The target is a gamma-butyrobetaine hydroxylase-like N-terminal domain-containing protein from Chloroflexota.

Target sequence: MPKSNAVFNAEAKQVLSVKWKDGSTSEIPWTQLRAACPCAECANLHGDADPLRLKLAPNTHLVSVAYVGNYAVQPRWGDGHNAGLFTWNYLRELAGLLTAPQ

Starting antibody Fv, numbered sequentially along its heavy (H:) and light (L:) chains: VH: EVQLVESGGALVQPGRSLRLSCAASGFTFSNEFMHWVRQAPGKGLEWVSGISGDGSFTGYADSVKGRFTISRDNAKNSLYLQVNSLRAEDTALYYCVKDEILESPSGIKTLHMAYWGQGTLVTVSS VL: DIVMTQFPLSLPVTPGEPASISCRSSQSLLLFEIENTLDWYLQKPGQSPQLLIYLASNRLSGVPDRFSGSGSGTDFTLKISRVEAEDVGVYYCMQQFELPTFGQGTRLEIK

Here is the predicted structure of the unmutated complex.
């Protein structure tokens, strides 16, 4: 049984696929992952998925993802923006927002 | 070339405060996960705190939680540790540490504490 | 916290002979059932620590091949096949499965 969350960069679909340790999966589009980056350049209010911000967003090519222990991931973007760290809890919240009914 | 230069260590009395600094150069500081690790004289290594490149994540060892605050100023390429309510057991050489991304043969990428400064000495004595 | 325990704490060796250092964690360090989040460091006298081995068994570039790491889960070993004078120092294992914790250190000395 898996004891770790895992990510896969699905380039053809342009999503970050997350396999949760409970066996469930989520897919987070690269554009939404980039928009949710908690860095200061992306504003101090994280989790705000404003569509107008997405039109102004930098390059959304996800080059790679590095693990920070068993608790977080650090995306590397094609525009050189690598500062954001996404905890599994934050990714779960983001995935919930993308699938939640209004 | 990665360079990490710590400063701000001093001899102080218990209960006082200090601000430790680390000047970073040779890399894009704002991208990098940074740490403080300390070593009491003649003793082993103890991880103290870590901070993500954008500052949105911080972590602390239980021994310092509530008394120490890690921060960074990416415009100044500087990492800080505010050390408050100092105790005798906080006497140590404090290292600034930068992570490096390394890849396993299986293709997994992970962060590892690969670059260390020379340290700045904090002595807490009455 | 994950507790890291090293054996032995002091290791006198004759140059040219092998050395072995053990590290045990209080819980499994295995990530994805494949990668063990266990690193080895050497602190030579008067120097800052240097990373030798990452993810239990992978030598960092420039580390001599006489160093090897092995183990999985909770039990790990660092071996030096033929100890040289420059290998003197304190060896630490460190887990990064969670927030980092170090072993107590093993002081390797020439006898």
């Amino acid at each position: 049984m898996p004891k770790s969350n895992a990510v896969f960069n699905a380039e053809a679909k342009q999503v970050l696929s997350v396999k949760w340790k409970d066996g469930s999966t989520s897919e987070i589009p690269w554009t939404q992952l980039r928009a949710a980056c908690p860095c200061a350049e992306c504003a101090n209010l994280h989790g705000d998925a404003d569509p107008l911000r997405l039109k102004l967003a930098p390059n959304t090519h996800l080059v790679s993802v590095a693990y920070v222990g068993n608790y977080a991931v650090q995306p590397r973007w094609g525009d050189g923006h690598n500062a954001g760290l996404f905890t599994w809890n934050y990714l779960r919240e983001l995935a919930g927002l993308l699938t939640a009914p209004q | 070339e990665v360079q990490l230069v710590e400063s701000g260590g001093a001899l102080v009395q218990p209960g006082r405060s200090l601000r430790l600094s680390c000047a970073a150069s040779g890399f894009t500081f704002s991208n990098e996960f940074m740490h403080w690790v300390r070593q009491a004289p003649g003793k082993g290594l103890e991880w103290v705190s870590g901070i993500s490149g954008d500052g949105s994540f911080t972590g602390y060892a239980d021994s310092v939680k509530g008394r120490f605050t890690i921060s960074r100023d990416n415009a100044k390429n500087s990492l800080y540790l505010q050390v408050n309510s100092l105790r005798a057991e906080d006497t140590a050489l404090y290292y600034c540490v930068k992570d490096e991304i390394l890849e396993s043969p299986s293709g997994i990428k992970t962060l590892h504490m690969a670059y260390w400064g020379q340290g700045t000495l904090v002595t807490v004595s009455s | 916290d994950i507790v890291m325990t090293q054996f032995p704490l002091s290791l006198p060796v004759t140059p040219g002979e092998p050395a072995s250092i053990s590290c045990r964690s209080s819980q499994s360090l295995l990530l994805f059932e494949i990668e063990n989040t266990l690193d080895w460091y050497l602190q030579k006298p008067g120097q800052s620590p240097q990373l030798l081995i990452y993810l239990a068994s992978n030598r960092l570039s420039g580390v001599p091949d006489r160093f090897s790491g092995s183990g999985s889960g909770t039990d790990f070993t660092l071996k030096i096949s033929r100890v040289e004078a420059e290998d003197v120092g304190v060896y630490y294992c460190m887990q990064q499965f969670e927030l980092p914790t170090f072993g107590q250190g093993t002081r390797l000395e020439i006898k």

Every structure and every effect on binding described here is computed rather than measured.

## Candidate 1: a hydroxyl in CDR-L3

If L:F97Y is made, binding is likely to be comparable, and the starting design remains the running best. Both rings rest against target N70 (target residues carry no prefix), and the backbone hydrogen bond to it persists. Tyrosine adds a further hydrogen bond to N70, with no evident benefit.

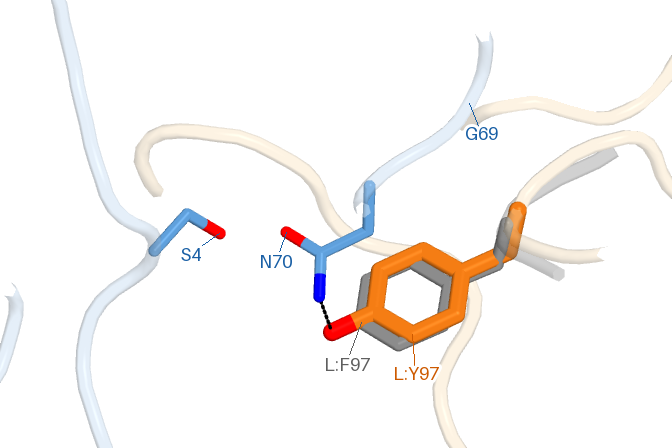
L:F97Y beside S4, G69 and N70, with the old side chain gray, the new one orange and target residues blue. These views use one predicted model apiece and draw its polar contacts as dashes; the text follows the consensus of the predictions, so the two can differ.

## Candidate 2: a charge in CDR-H1

For H:N31D, predicted binding moves in neither direction, and the mutation is set aside. Asparagine hydrogen-bonds to the backbone of G80, N82 and A83. Aspartate trades these bonds for a salt bridge with R76 and a hydrogen bond to N82, apparently an even exchange.

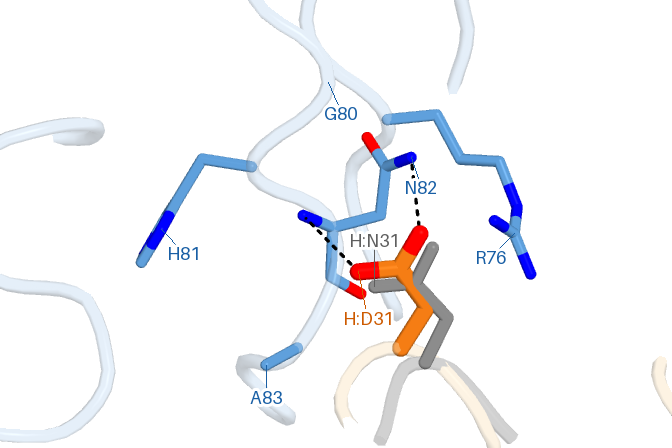
H:N31D with R76, G80, N82 and A83.

## Candidate 3: CDR-H2, CDR-H3 and CDR-L1

H:S52I + H:D54Y + H:I108V + L:L30T is predicted to be a worse binder and is dropped. H:Y54 still touches A83 but loses the aspartate's contact with P38 and its hydrogen bonds to the C39 and A83 backbone. H:S56 also leaves P38, while H:N31 gains a bond to Q74. The other mutated positions keep their contacts, making the bulky tyrosine a plausible but unproven cause.

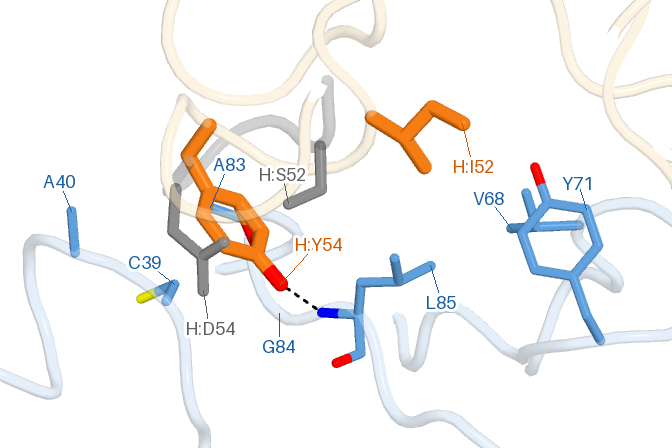
H:D54Y and H:S52I with C39, A40, A83 and L85.

## Candidate 4: a methyl group in CDR-H2

When evaluated, H:S56T neither helps nor hurts modelled binding, so serine stays. Both side chains lie against P38, and the extra methyl group finds no new partner.

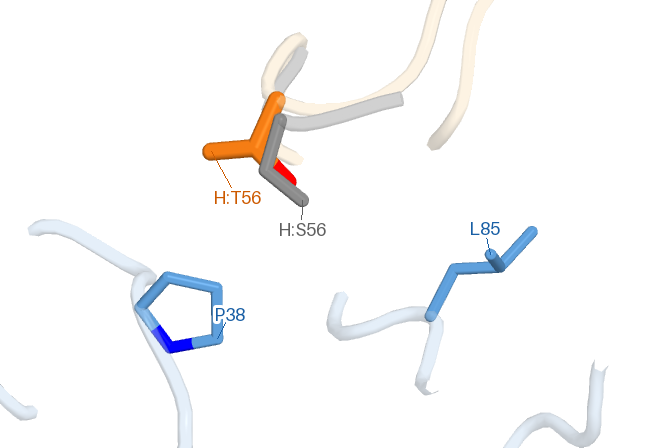
H:S56T with P38 and L85.

## Candidate 5: an amide in CDR-L1

With L:F32N, binding is expected to be better, and this candidate becomes the running best. Phenylalanine lies against S4, A6 and Y67. Asparagine keeps only the Y67 contact but adds a hydrogen bond to it, and neighbouring L:L31 now reaches Y67 too. A small polar group may suit this tyrosine better than another ring, while leaving room for the leucine.

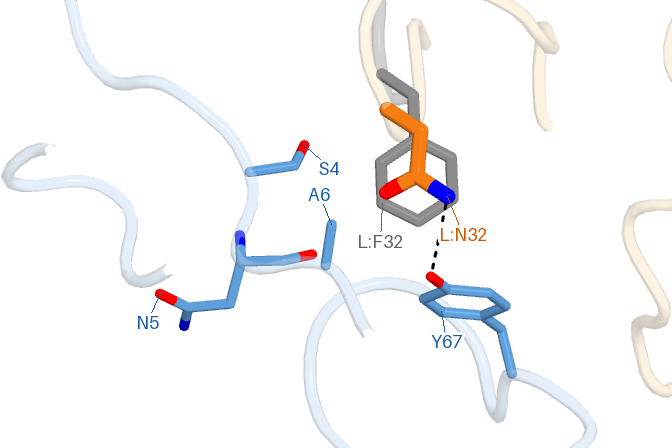
L:F32N with S4, A6 and Y67.

## Candidate 6: tyrosines, methionine and proline

Predicted binding moves sharply downward with H:N31Y + H:F57Y + H:I108M + L:E98P, which is discarded. In the running best, H:N31 bonds to the G80 and N82 backbone, H:F57 meets Y71 and L85, H:I108 meets Y67, and L:E98 grazes Y71. The variant cannot be placed reliably on the target, so no new contacts are available to explain the loss.

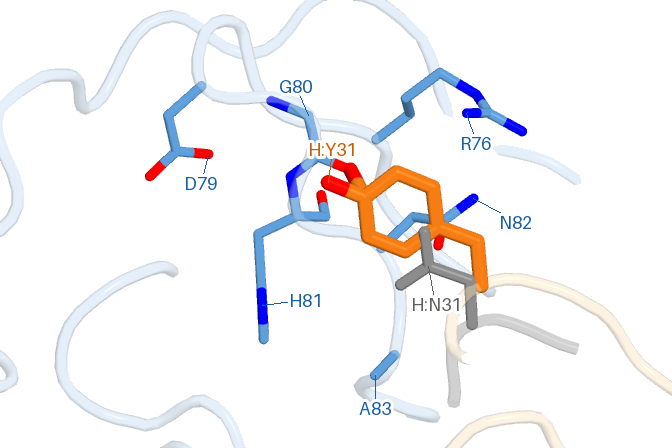
H:N31Y with R76, G80, N82 and A83.

## Candidate 7: mutations across both chains

H:D54G + H:K109E + L:T37L + L:F97H is predicted to be a better binder, and the whole set enters the running best. H:G54 gives up the aspartate's contacts with C39 and forms backbone hydrogen bonds with A40 as well as A83, perhaps through glycine's flexibility. H:E109 keeps the lysine's A66 contact and backbone bond with Y67, while its carboxylate hydrogen-bonds to S64 and pairs with positively charged R76.

L:L37 reaches G69, where threonine has no lasting contact, and L:H97 holds N70 as phenylalanine does. Several changes look favorable, but none can be credited alone.

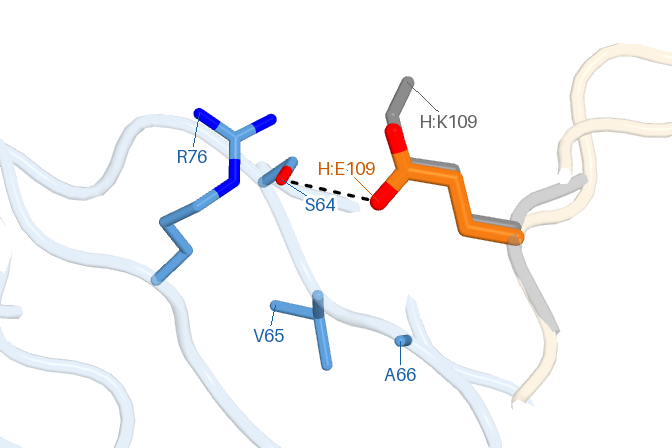
H:K109E with S64, A66 and R76.

## Candidate 8: threonine in CDR-H2

On evaluation, H:F57T hurts predicted binding and is not kept. Threonine retains L85 but loses Y71, and H:S56 slips away from P38. The phenyl ring probably supplies the reach needed to span Y71 and L85.

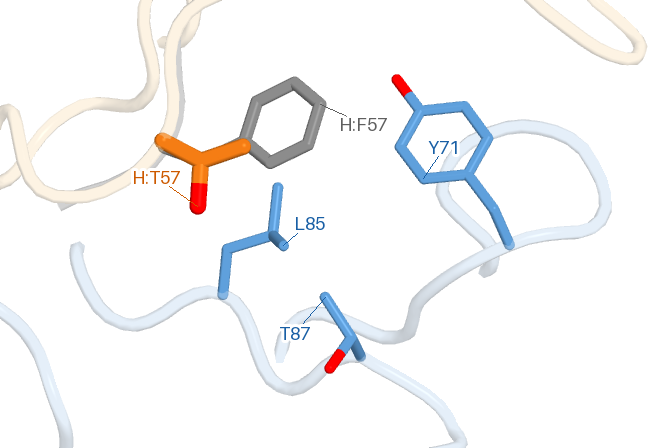
H:F57T with Y71, L85 and T87.

## Candidate 9: aliphatic residues and a shorter acid

If H:N31I + H:F57I + H:E109L + L:E98D is made, binding is likely to be far poorer, so the running best stands. H:I31 touches A83 but cannot reproduce the amide's bonds to G80 and N82. H:L109 rests on V65 and A66 and keeps its backbone bond, yet loses S64 and R76. H:I57 loses Y71, H:S56 loses P38, and L:D98 has no lasting contact. Replacing polar bonds with hydrophobic contact plausibly contributes to the decline.

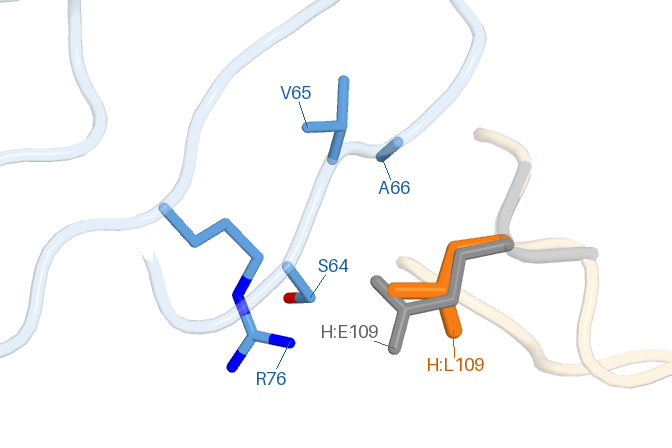
H:E109L with S64, V65, A66 and R76.

## Candidate 10: CDR-H2 and CDR-H3

Computed binding stays about level with H:S52N + H:S106N + H:I108L + H:T110A, leaving the running best unchanged. H:N52 keeps the serine's contact with L85 and adds a hydrogen bond to the A83 backbone. Like the residues they replace, H:L108 lies against Y67, H:A110 only brushes the target, and H:N106 has no stable partner.

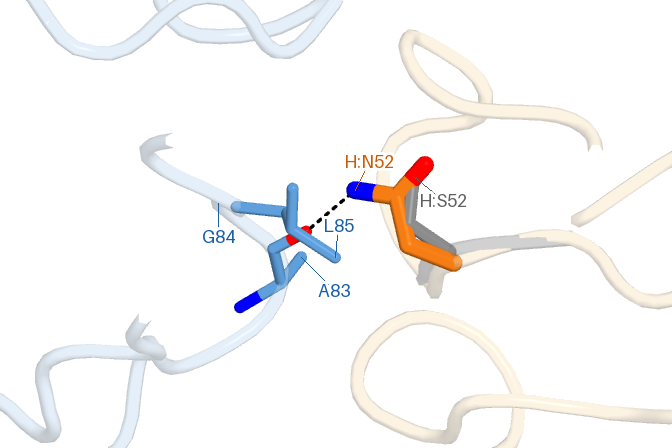
H:S52N with A83, G84 and L85.

## Candidate 11: CDR-H2 and the light chain

H:G54E + H:F57Y + L:L31F + L:E98I is predicted to be a much worse binder and is rejected. H:E54 presses against C39 and A83 without glycine's backbone bonds, while H:Y57 and L:I98 keep their predecessors' partners. L:F31 adds S4, and L:L37 and L:H97 gain interactions with N70, but L:N32 loses its hydrogen bond to Y67 and H:S56 leaves P38. The lost hydrogen bonds may outweigh the added contacts.

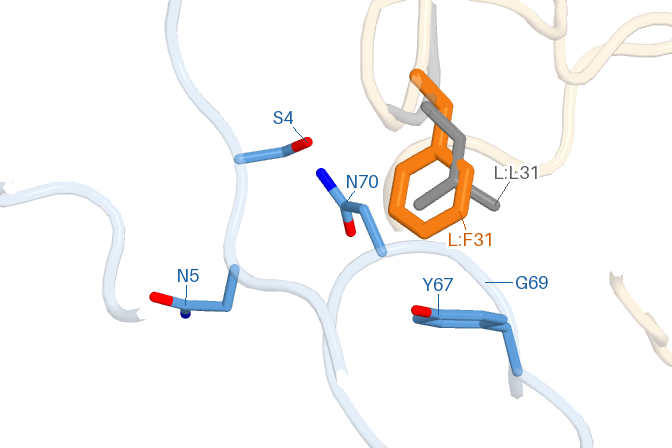
L:L31F with S4, Y67 and N70.

## Candidate 12: CDR-H2, CDR-H3 and CDR-L3

When evaluated, H:S52N + H:I108L + H:T110V + L:Q96I helps predicted binding and becomes the running best. H:N52 again adds a bond to the A83 backbone, and H:L108 stays on Y67, but both also occur in the neutral candidate 10. The difference therefore seems to involve H:V110, L:I96 or the retained H:S106. The first two merely skim the target, and H:L111 loses its contact with V68, so the contacts do not explain the gain.

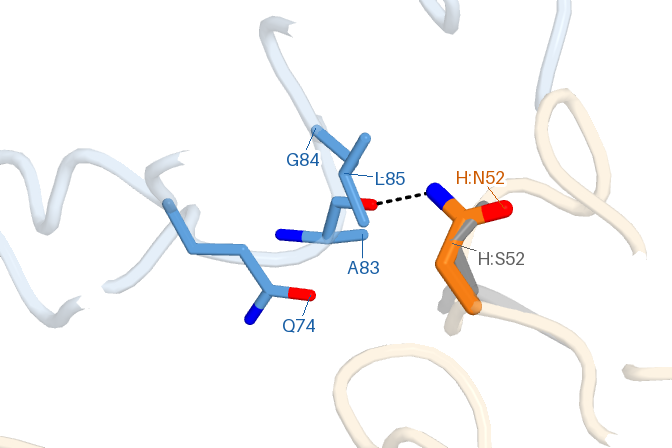
H:S52N with Q74, A83, G84 and L85.

## Candidate 13: reversions with lysine and leucine

With H:N52S + H:G54D + H:T58K + L:H97L, binding is expected to be poorer, and the set is dropped. Both CDR-H2 reversions remove hydrogen bonds to the A83 backbone, although H:D54 regains P38 and C39. H:K58 has no lasting contact, and L:L97 preserves the interactions with N70. This suggests, without isolating it, that bonding to A83 matters more than contact with C39.

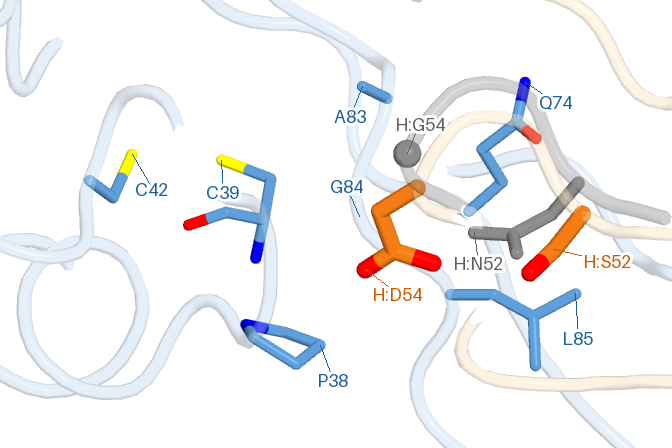
H:G54D and H:N52S with P38, C39, A83 and L85.

## Candidate 14: charges, valine and proline

For H:G54V + H:L111D + L:E33R + L:I96P, the predicted direction of binding is steeply downward, and nothing is retained. Beforehand, H:G54 and H:L111 form backbone bonds with A83 and Y67 respectively, while L:E33 and L:I96 hardly meet the target. The variant yields no trustworthy bound structure. A charge near hydrophobic V68, or restricted loop backbones, could be responsible, but this remains conjecture.

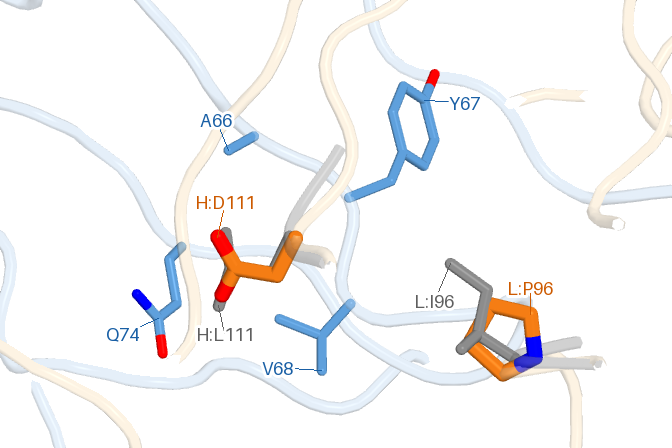
H:L111D and L:I96P, laid onto the earlier design's pose, with A66, Y67, V68 and Q74.

## Candidate 15: a ring in CDR-H3

H:L111F is modelled as a worse binder, so leucine stays. Phenylalanine keeps the backbone bond with Y67 and adds contacts with A66, V68 and Q74. These gains do not account for the result, though the larger ring may fit only with strain.

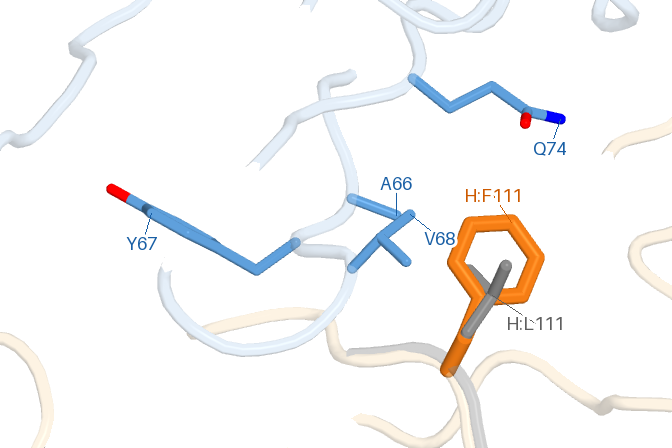
H:L111F with A66, Y67, V68 and Q74.

## Candidate 16: leucine in CDR-H2

On evaluation, H:G53L greatly hurts predicted binding and is rejected. Glycine only grazes A83, whereas leucine lies against Q74, N82 and A83. At the same time, H:N31 loses its hydrogen bonds to G80 and N82. The new side chain probably wedges this target loop away from CDR-H1.

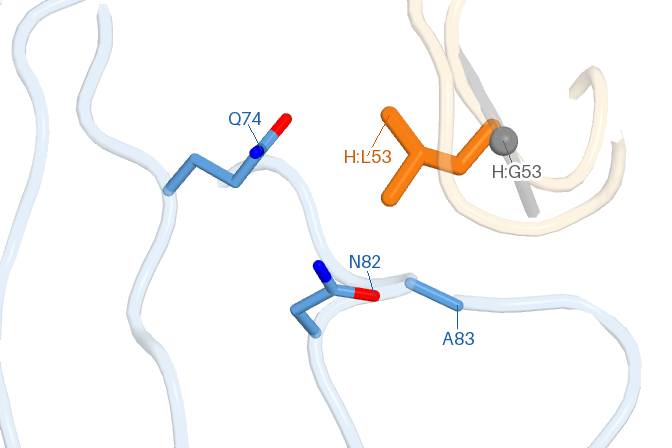
H:G53L with Q74, N82 and A83.

## The resulting design and the target's preferences

Candidate 12 is the overall best and is predicted to bind far better than the start, with a confidently modelled interface. It carries H:S52N + H:D54G + H:I108L + H:K109E + H:T110V + L:F32N + L:T37L + L:Q96I + L:F97H.

Final sequence: VH: EVQLVESGGALVQPGRSLRLSCAASGFTFSNEFMHWVRQAPGKGLEWVSGINGGGSFTGYADSVKGRFTISRDNAKNSLYLQVNSLRAEDTALYYCVKDEILESPSGLEVLHMAYWGQGTLVTVSS VL: DIVMTQFPLSLPVTPGEPASISCRSSQSLLLNEIENLLDWYLQKPGQSPQLLIYLASNRLSGVPDRFSGSGSGTDFTLKISRVEAEDVGVYYCMQIHELPTFGQGTRLEIK

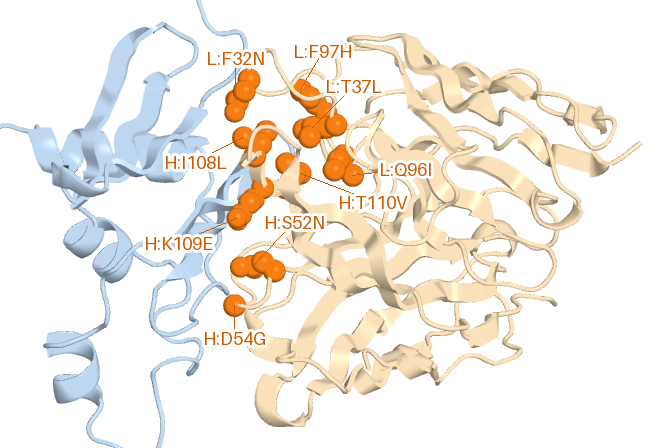
The final complex, with the target pale blue, the binder pale orange and side chains that differ from the start as orange spheres.

The predictions favor a binder that hydrogen-bonds to the target loop from G80 to A83 through compact residues: asparagine at H:31 and H:52, and glycine at H:54, with glycine at H:53 leaving room. Aspartate is tolerated at H:31, and the preferences at H:52 and H:54 rest on combined mutations. Nearby, the models favor phenylalanine at H:57 to span Y71 and L85, while the unvaried H:F33 covers V68 and L85. Serine or threonine serves at H:56, against P38.

Along the strand from S64 to V68, H:109 and H:111 pair with the Y67 backbone. The favored design has glutamate at H:109 bonding to S64, although its R76 salt bridge is absent from the final model. Leucine is preferred to phenylalanine at H:111. Y67 is flanked by aliphatic residues at H:108 and L:31 and by asparagine at L:32, the only individually isolated gain. L:L37 meets G69, and L:97 keeps its backbone bond with N70 with every side chain tried.

The predictions argue against bulk at H:53, H:54 and H:111, removal of the ring at H:57, and combinations that make H:31 and H:109 hydrophobic. On this target, added contact is not enough to improve predicted binding, especially when it displaces existing hydrogen bonds.